An isoleucine flanked by glycine and alanine, with a tyrosine close by, marks one loop of the binding site on 5-formyltetrahydrofolate cyclo-ligase from Porphyromonas. The design set against this target is a helical minibinder of 92 residues. Every structure and binding effect described here is predicted by computation, and none is measured.

Target sequence: MTKKELRAQIRQRNREMLAAENRERWSQSIIERIRRLDIFADAKRIGLYHALPDEPDLTGLLREYVQTKQLFIPRVEGDDIAFYAYTGEADLEAEGAYGIAEPTADAATAILPSSLDLLLVPGVAFDRKGSRMGRGKGYYDRFLPATQVRLIGVTFSYRLLEELPTDPWDRPMDGVITESETLFC

Starting binder: LYEEVLEALRSIPEGSTPREIVEGILRTRAKYRDINPDDLAEAVEEYLGYNPEAIKEIVEALEKVMKEHGSRFKYAGHFLESLKEILEDYEQ

A model of the two together, with the target as the first chain:
Amino acid sequence: MTKKELRAQIRQRNREMLAAENRERWSQSIIERIRRLDIFADAKRIGLYHALPDEPDLTGLLREYVQTKQLFIPRVEGDDIAFYAYTGEADLEAEGAYGIAEPTADAATAILPSSLDLLLVPGVAFDRKGSRMGRGKGYYDRFLPATQVRLIGVTFSYRLLEELPTDPWDRPMDGVITESETLFC
Amino acid sequence: LYEEVLEALRSIPEGSTPREIVEGILRTRAKYRDINPDDLAEAVEEYLGYNPEAIKEIVEALEKVMKEHGSRFKYAGHFLESLKEILEDYEQ
């Protein structure tokens, strides 16, 4: 099965499995599992994400830890992503109107990838060895080789597979968290 | 949710420019925030009558809108990628 065929299969399973109440409930379970991780508790500089509708919603972590940890979220910049400090819900609202960041006095500087202690990584699918399949453009795949940061994949259990097709340059996750398990690789 | 989004896209006035269509698509997404970018791209493909030339015009217009609003995107970047993948399927 090709990566393209697998993406299409996962998209269909999203439609079947991912009702709003399931997404909300499963996202809360994932947040609770993340809270219990020593690597999360010890981390000071954490990369997260603002979830797309088919991703686990980690907004609860952003709200809870914005005052006690340095949190960073990605933006798409051309063909790449870059991480910027998350300072509050205004950072989410500015992007939410059209899905386009509004021009503001946002002179924020993208951080160095090596400065993160922990990165929570979304993906279309993961496997039990920590392999990750992204959305096609390889945004994270190009970002990840530039860092030695600890990587935890975050997904729903139906998107954690036994084995993915891999490329030689894919960096595996150090662990994967779903609503039903925490897996260290 | 797909059918509601498709009906909303069909309310974009006839004779709209590619730019106006892109703005209508983005307003539709703002109203139906739970649609993921892949499903929105499929709805746009259907709205455009499965016409690759029309899809290409929308891709180009969306790229212009994104460039005008700066370099930071989340949803729109993923949506653009999905449209480009659809267009590639027509080109082989």
């Amino acid at each position: 099965m090709t990566k393209k065929e697998l993406r299409a299969q996962i998209r269909q399973r999203n439609r079947e499995m991912l009702a709003a109440e399931n997404r909300e409930r499963w996202s809360q379970s994932i947040i609770e599992r993340i809270r219990r991780l020593d690597i999360f508790a010890d981390a000071k500089r954490i990369g997260l994400y603002h979830a797309l509708p088919d991703e686990p919603d980690l907004t609860g972590l952003l709200r809870e830890y914005v005052q006690t940890k340095q949190l960073f979220i990605p933006r798409v910049e051309g063909d790449d992503i870059a991480f910027y400090a998350y300072t509050g819900e205004a950072d989410l609202e500015a992007e939410g109107a059209y899905g386009i960041a509004e021009p503001t006095a946002d002179a924020a500087t993208a951080i160095l990838p090596s400065s993160l202690d922990l990165l929570l990584v979304p993906g279309v699918a993961f496997d039990r060895k920590g392999s990750r399949m992204g959305r096609g453009k390889g945004y994270y795949d190009r970002f990840l080789p530039a860092t030695q940061v600890r990587l935890i994949g975050v997904t729903f259990s139906y998107r954690l597979l036994e084995e993915l097709p891999t490329d030689p340059w894919d960096r595996p996750m150090d662990g994967v968290i779903t609503e039903s398990e925490t897996l260290f690789c | 949710l797909y059918e509601e989004v498709l009906e909303a896209l069909r309310s974009i006035p006839e004779g709209s420019t590619p730019r106006e269509i892109v703005e209508g698509i983005l307003r539709t997404r703002a109203k139906y925030r739970d649609i993921n970018p892949d499903d929105l791209a499929e709805a746009v493909e259907e709205y455009l009558g499965y016409n690759p030339e029309a899809i290409k015009e929308i891709v180009e217009a969306l790229e212009k809108v994104m460039k005008e609003h700066g370099s930071r995107f989340k949803y729109a970047g993923h949506f653009l990628e999905s449209l480009k993948e659809i267009l590639e399927d027509y080109e082989q």

The starting binder is the first reference. Each mutant is made from the current reference and compared with it, and its swaps carry forward only if it becomes the new reference. Swaps always name binder residues.

L26V+R72I changes a helix 2 leucine resting on target Y98 and I100, and a loop arginine touching target R75, Y84 and D106. Predicted binding is reduced. The mutant cannot be placed reliably on the target, so contacts offer no explanation and neither swap can be singled out.

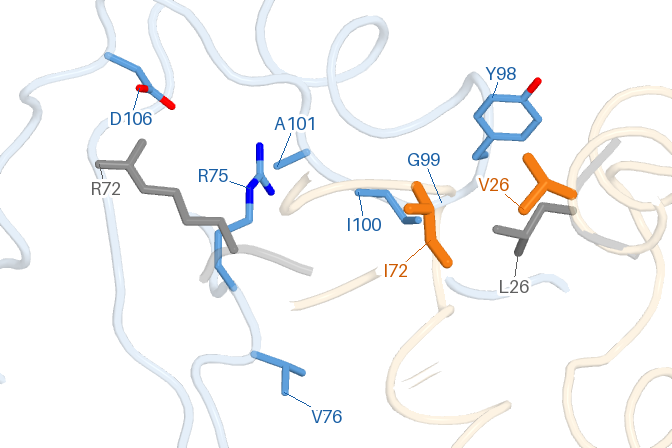
L26V+R72I laid onto the reference pose near target R75, Y98, I100 and D106, with old side chains gray, new ones orange and target residues blue. Dashes in these pictures mark polar contacts in a single prediction; the text follows the consensus of the predictions, so the two can differ.

D89P replaces a helix 5 aspartate that forms a salt bridge with target K4. Predicted binding is essentially unchanged. Proline only grazes K4, which suggests that this bridge near the binder's end contributes little.

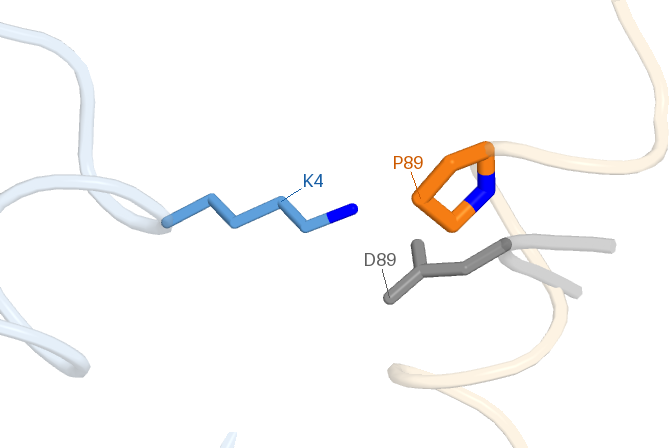
D89P beside target K4.

F73S+K74M alters the entry to helix 5. Binder F73 lies against target I100 and shares a backbone hydrogen bond with target V76, while binder K74 contacts target H50 and E95. Computed binding goes up sharply, and this mutant becomes the reference. Serine keeps the I100 contact and adds a backbone hydrogen bond to target E102; methionine settles against target P74, R75 and I81. That largely nonpolar patch probably suits methionine better than a charged lysine, though the effects of the two swaps are not separated.

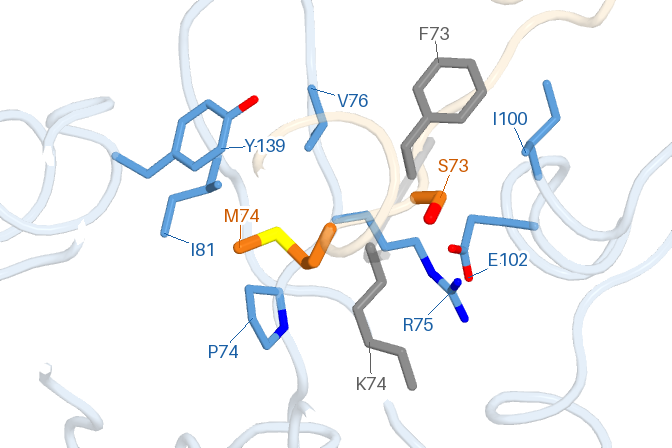
F73S+K74M among target P74, R75, I81, I100 and E102.

S73K+M74V revisits the same pair, with serine on target I100 and E102 and methionine on the patch around target P74. The mutant is a poorer predicted binder. Lysine hydrogen-bonds to the backbone of target D91, and valine touches target P74 and V76 but misses I81. Valine may be too short, although the lysine could also be responsible.

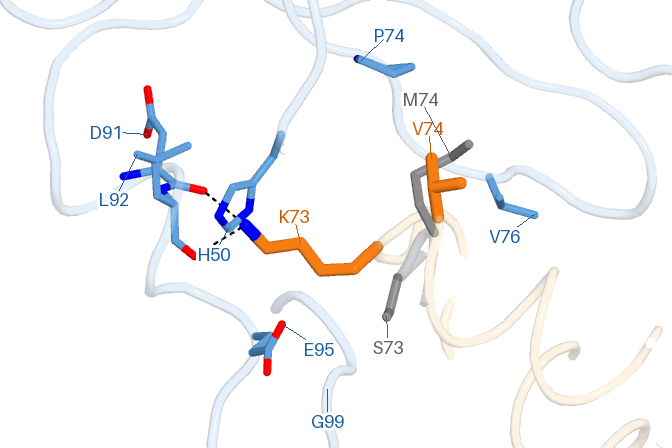
S73K+M74V with target P74, V76 and D91.

P37I+D39N falls in helix 3, where the proline skims target L52 and R135 and the aspartate pairs with target R11 and R15. Computed binding goes down. Isoleucine gains contact with L52, but asparagine retains only a hydrogen bond to R15. Losing a negative charge beside these arginines is the likely cost.

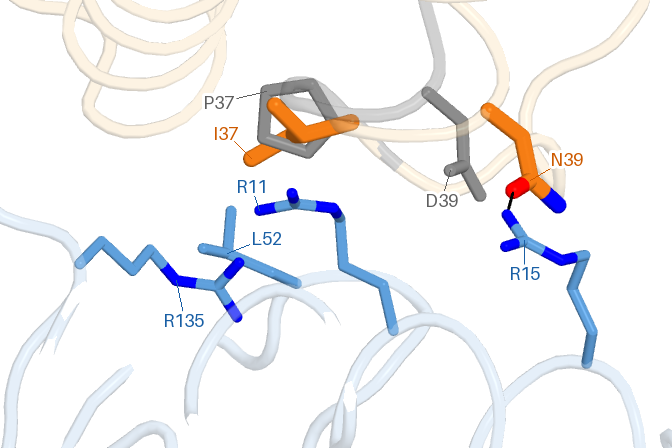
P37I+D39N near target R11, R15, L52 and R135.

A76E swaps a helix 5 alanine that sits against target I100. Computed binding holds about level. Glutamate finds no stable partner and the pose shifts, bringing binder S71 onto target R75 while binder R72 leaves target E77 and Y84. These gains and losses may cancel.

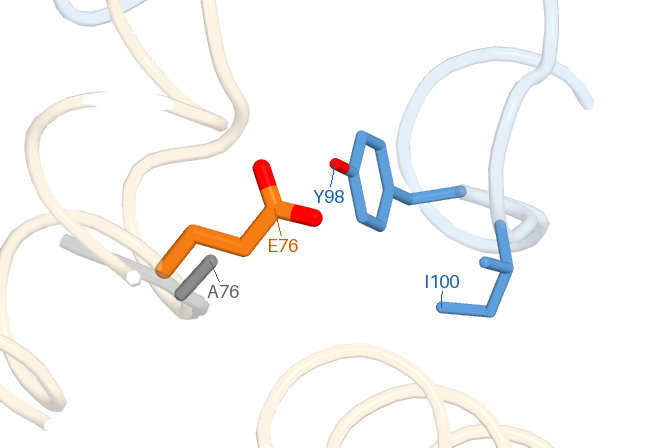
A76E near target Y98 and I100.

I35L+M74E changes a loop isoleucine at the fringe of target P53 and the methionine on target P74, R75 and I81. Together they are expected to hurt. Leucine remains peripheral, whereas glutamate lies against target V76 and Y139. A carboxylate in these mostly nonpolar surroundings plausibly pays for shedding water without gaining a salt bridge.

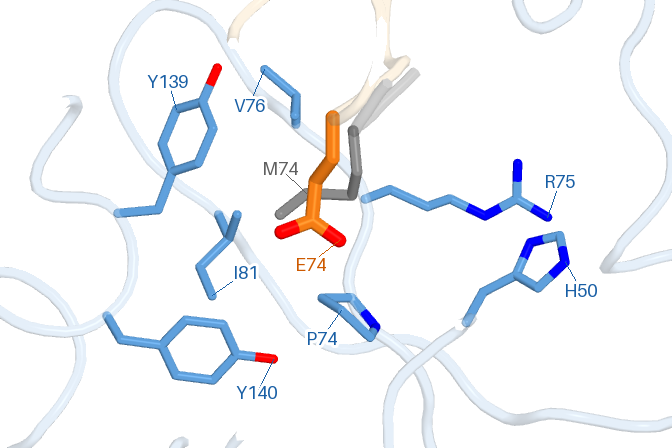
M74E among target P74, V76, I81 and Y139.

D38E lengthens a helix 3 acid that forms a salt bridge with target R11. Predicted binding is improved, and the swap joins the reference. Glutamate still lies along R11 but now pairs with target R135. The extra methylene seems to provide useful reach, despite bringing the charge near target D54.

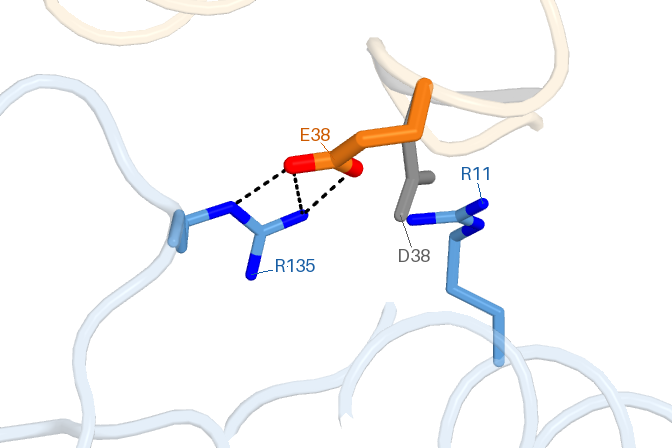
D38E with target R11 and R135.

R27V replaces a helix 2 arginine leaning on target Y98. Predicted binding stays about the same. Valine touches the same ring, so this contact apparently needs neither length nor charge.

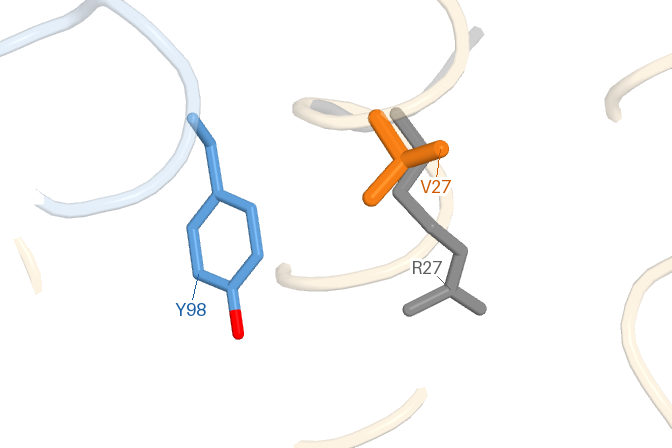
R27V beside target Y98.

R72I, now alone, removes an arginine that contacts target R75, forms a salt bridge with E77 and hydrogen-bonds to Y84, while its backbone pairs with target V76. The mutant is a better predicted binder and becomes the reference. Isoleucine keeps the backbone bond and nestles against target V76 and I100, and binder S71 gains hydrogen bonds to target R75. Compact nonpolar packing appears to outweigh the lost polar contacts. This casts suspicion on L26V in the earlier pairing, although the surrounding sequence has since changed.

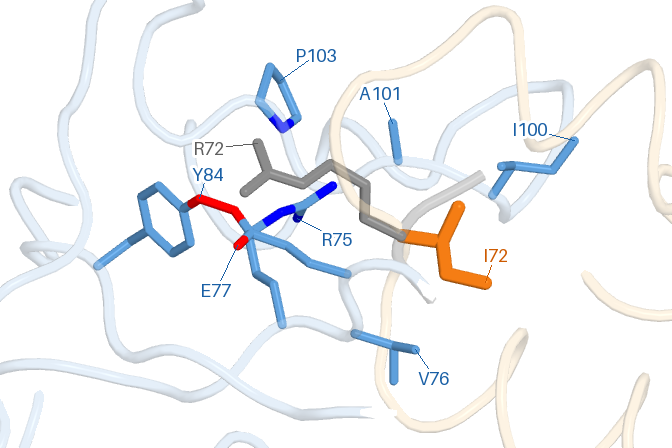
R72I among target R75, V76, E77, Y84 and I100.

S82D puts an acid in place of a helix 5 serine that just brushes target K137. There is no clear change in computed binding. Aspartate forms a salt bridge with K137, but binder H78 loses contact with that lysine, perhaps making an even trade.

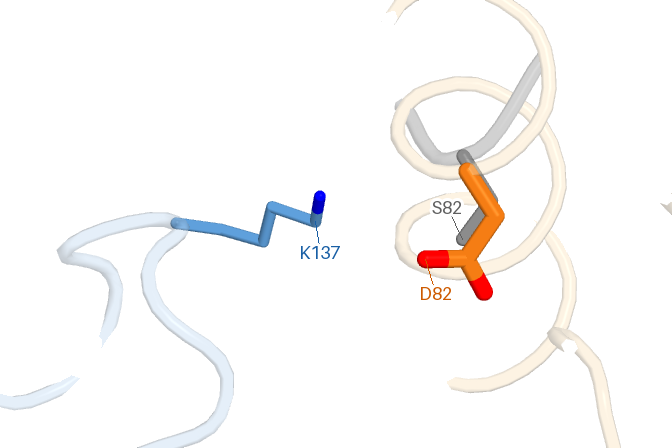
S82D beside target K137.

S71E+Y75V changes the loop serine bonded to target R75 and a helix 5 tyrosine covering target L52 and P53. Computed binding goes down steeply. Glutamate hydrogen-bonds to target Y84, but gives up the bonds to R75 and approaches the like charge of target E77. Valine reaches only L52. Repulsion, lost hydrogen bonds and thinner packing could all contribute.

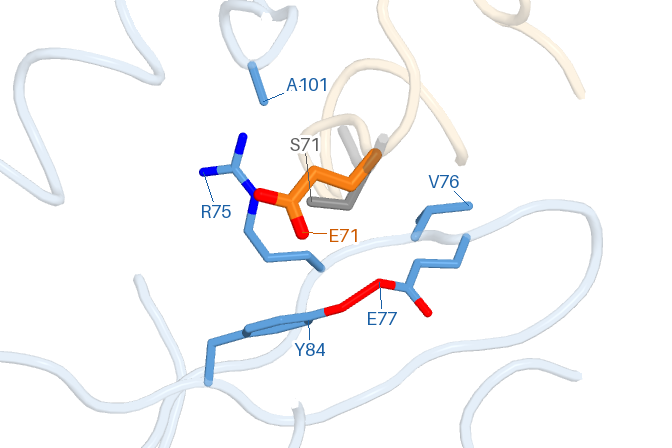
S71E near target R75, E77 and Y84.

N36Y+E85Q replaces a loop asparagine, which touches target P53 and hydrogen-bonds to the backbone of target D54, and a helix 5 glutamate paired with target K137. The result is a poorer predicted binder. Tyrosine adds contact with target N14 but loses the hydrogen bond, and glutamine has no lasting partner. Either missing polar interaction might explain the drop.

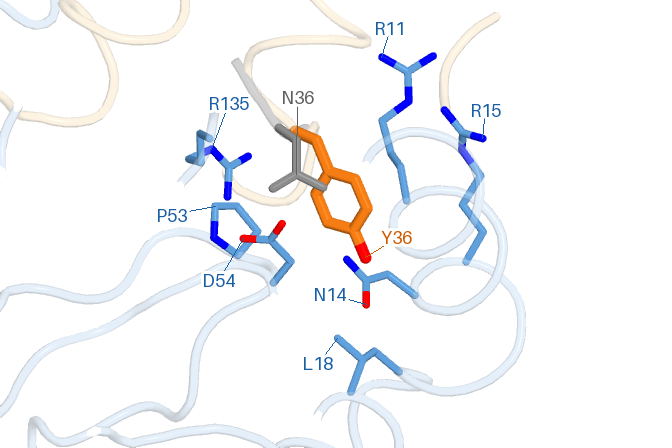
N36Y with target N14, P53 and D54.

R27Q returns to the helix 2 arginine, which has no consistent target contact in the current reference. Predicted binding is effectively unchanged. Glutamine rests on target Y98, but as with valine, the choice of side chain seems to matter little.

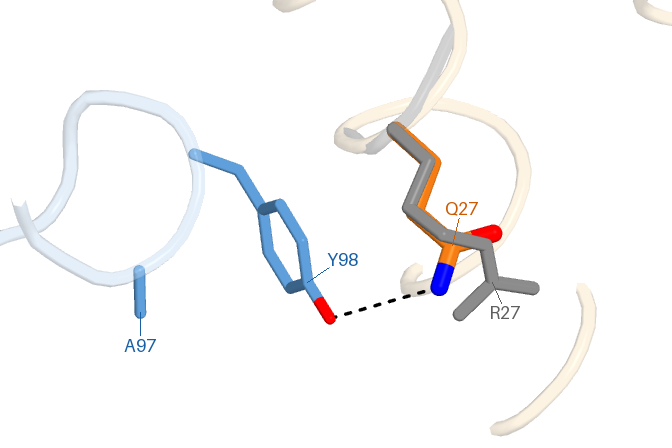
R27Q near target A97 and Y98.

A76V enlarges the helix 5 alanine, now in only glancing contact with target G99 and I100. The swap is expected neither to help nor to hurt. Valine, like glutamate before it, makes no persistent contact, suggesting a marginal position.

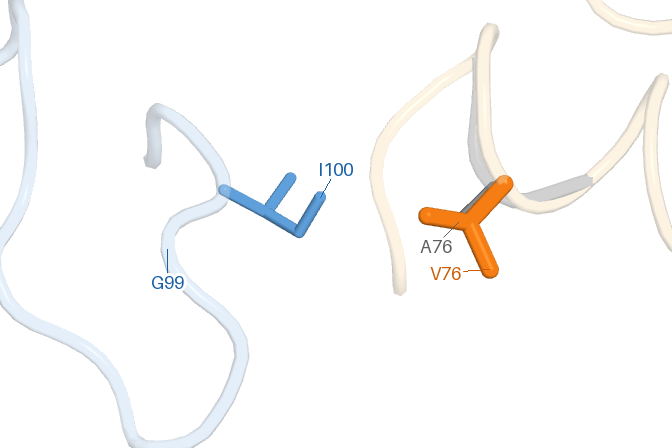
A76V near target G99 and I100.

D34W+M74Y places aromatic rings at a loop aspartate that grazes target P53 and at the methionine, now against target P74, I81 and Y139. Predicted binding is reduced. Tryptophan hardly meets the target, while tyrosine touches target L52, P74, I81 and Y140. These contacts do not explain the decline, though a rigid ring may fit less comfortably than flexible methionine.

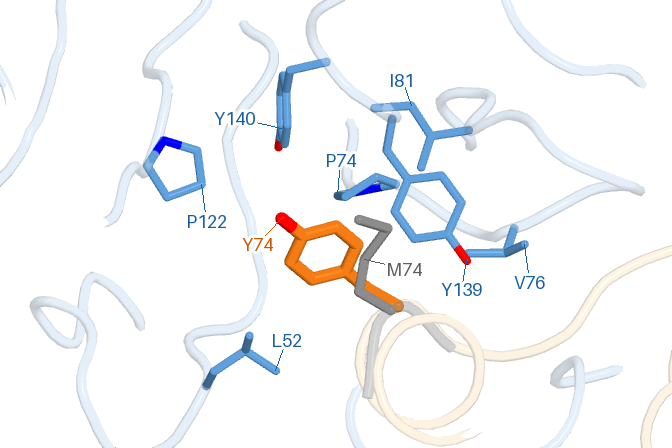
M74Y among target L52, P74, I81, Y139 and Y140.

D34K+H69Y changes the same peripheral aspartate and a loop histidine lying on target I100 and A101. Computed binding scarcely moves. Lysine stays at the edge, and tyrosine contacts target A101 and P103, apparently exchanging one modest ring contact for another.

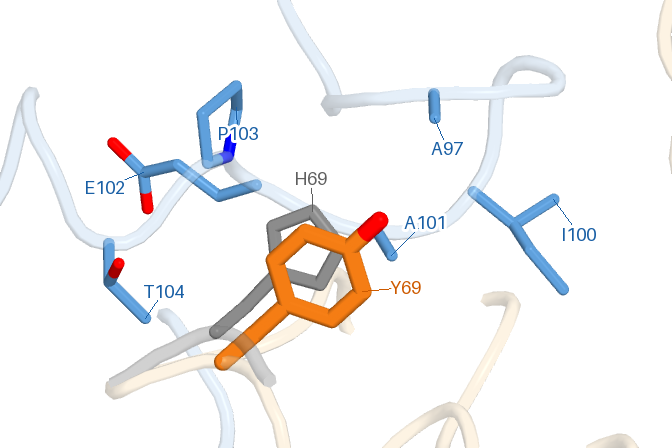
H69Y with target I100, A101 and P103.

I35R introduces a charge at the loop isoleucine that skirts target P53. The swap is expected to hurt. Arginine makes equally faint contact, so the interface gives no clear reason; an effect on the binder's own loop is possible.

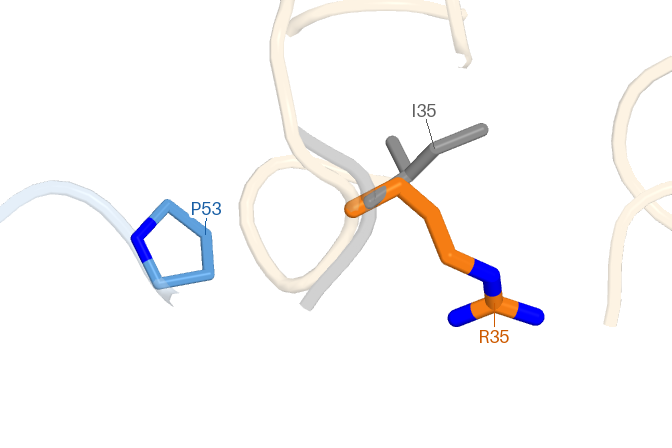
I35R beside target P53.

The best design overall carries D38E+R72I+F73S+K74M. It is a far better predicted binder than the start, and its interface is modelled with confidence.

Final binder: LYEEVLEALRSIPEGSTPREIVEGILRTRAKYRDINPEDLAEAVEEYLGYNPEAIKEIVEALEKVMKEHGSISMYAGHFLESLKEILEDYEQ

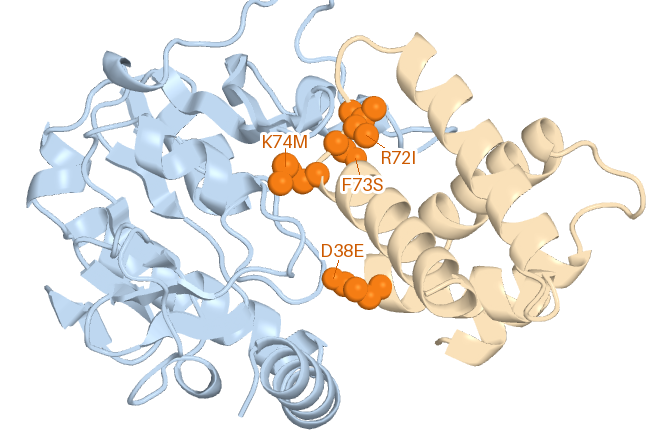
The whole final complex, with the target pale blue, the binder pale orange and side chains that differ from the start as orange spheres.

Against this target, the predictions favor nonpolar side chains where the binder's loop enters helix 5: isoleucine at 72 against target V76 and I100, and methionine at 74 against target P74, I81 and Y139, with serine between them. Mutants with a shorter, charged or aromatic residue at 74 fare worse, though each also carries another swap. Nearby, the predictions favor keeping binder S71 for its hydrogen bonds to target R75, and binder Y75 for its broad contact with target L52 and P53. Binder L26 on target Y98 and I100, and binder N36 on the backbone of target D54, also appear worth keeping, again on the evidence of paired swaps.

For the target's basic residues, the predictions favor acids: glutamate at 38 to reach target R135, probably aspartate at 39 for target R11 and R15, and possibly glutamate at 85 for target K137. Binder positions 27, 69, 76, 82 and 89 tolerate the swaps tried without a predicted gain. The changes to avoid are arginine at 35 and, less certainly, neutralizing those acids, shrinking the packing residues at 26 and 75, or placing a negative charge beside target E77.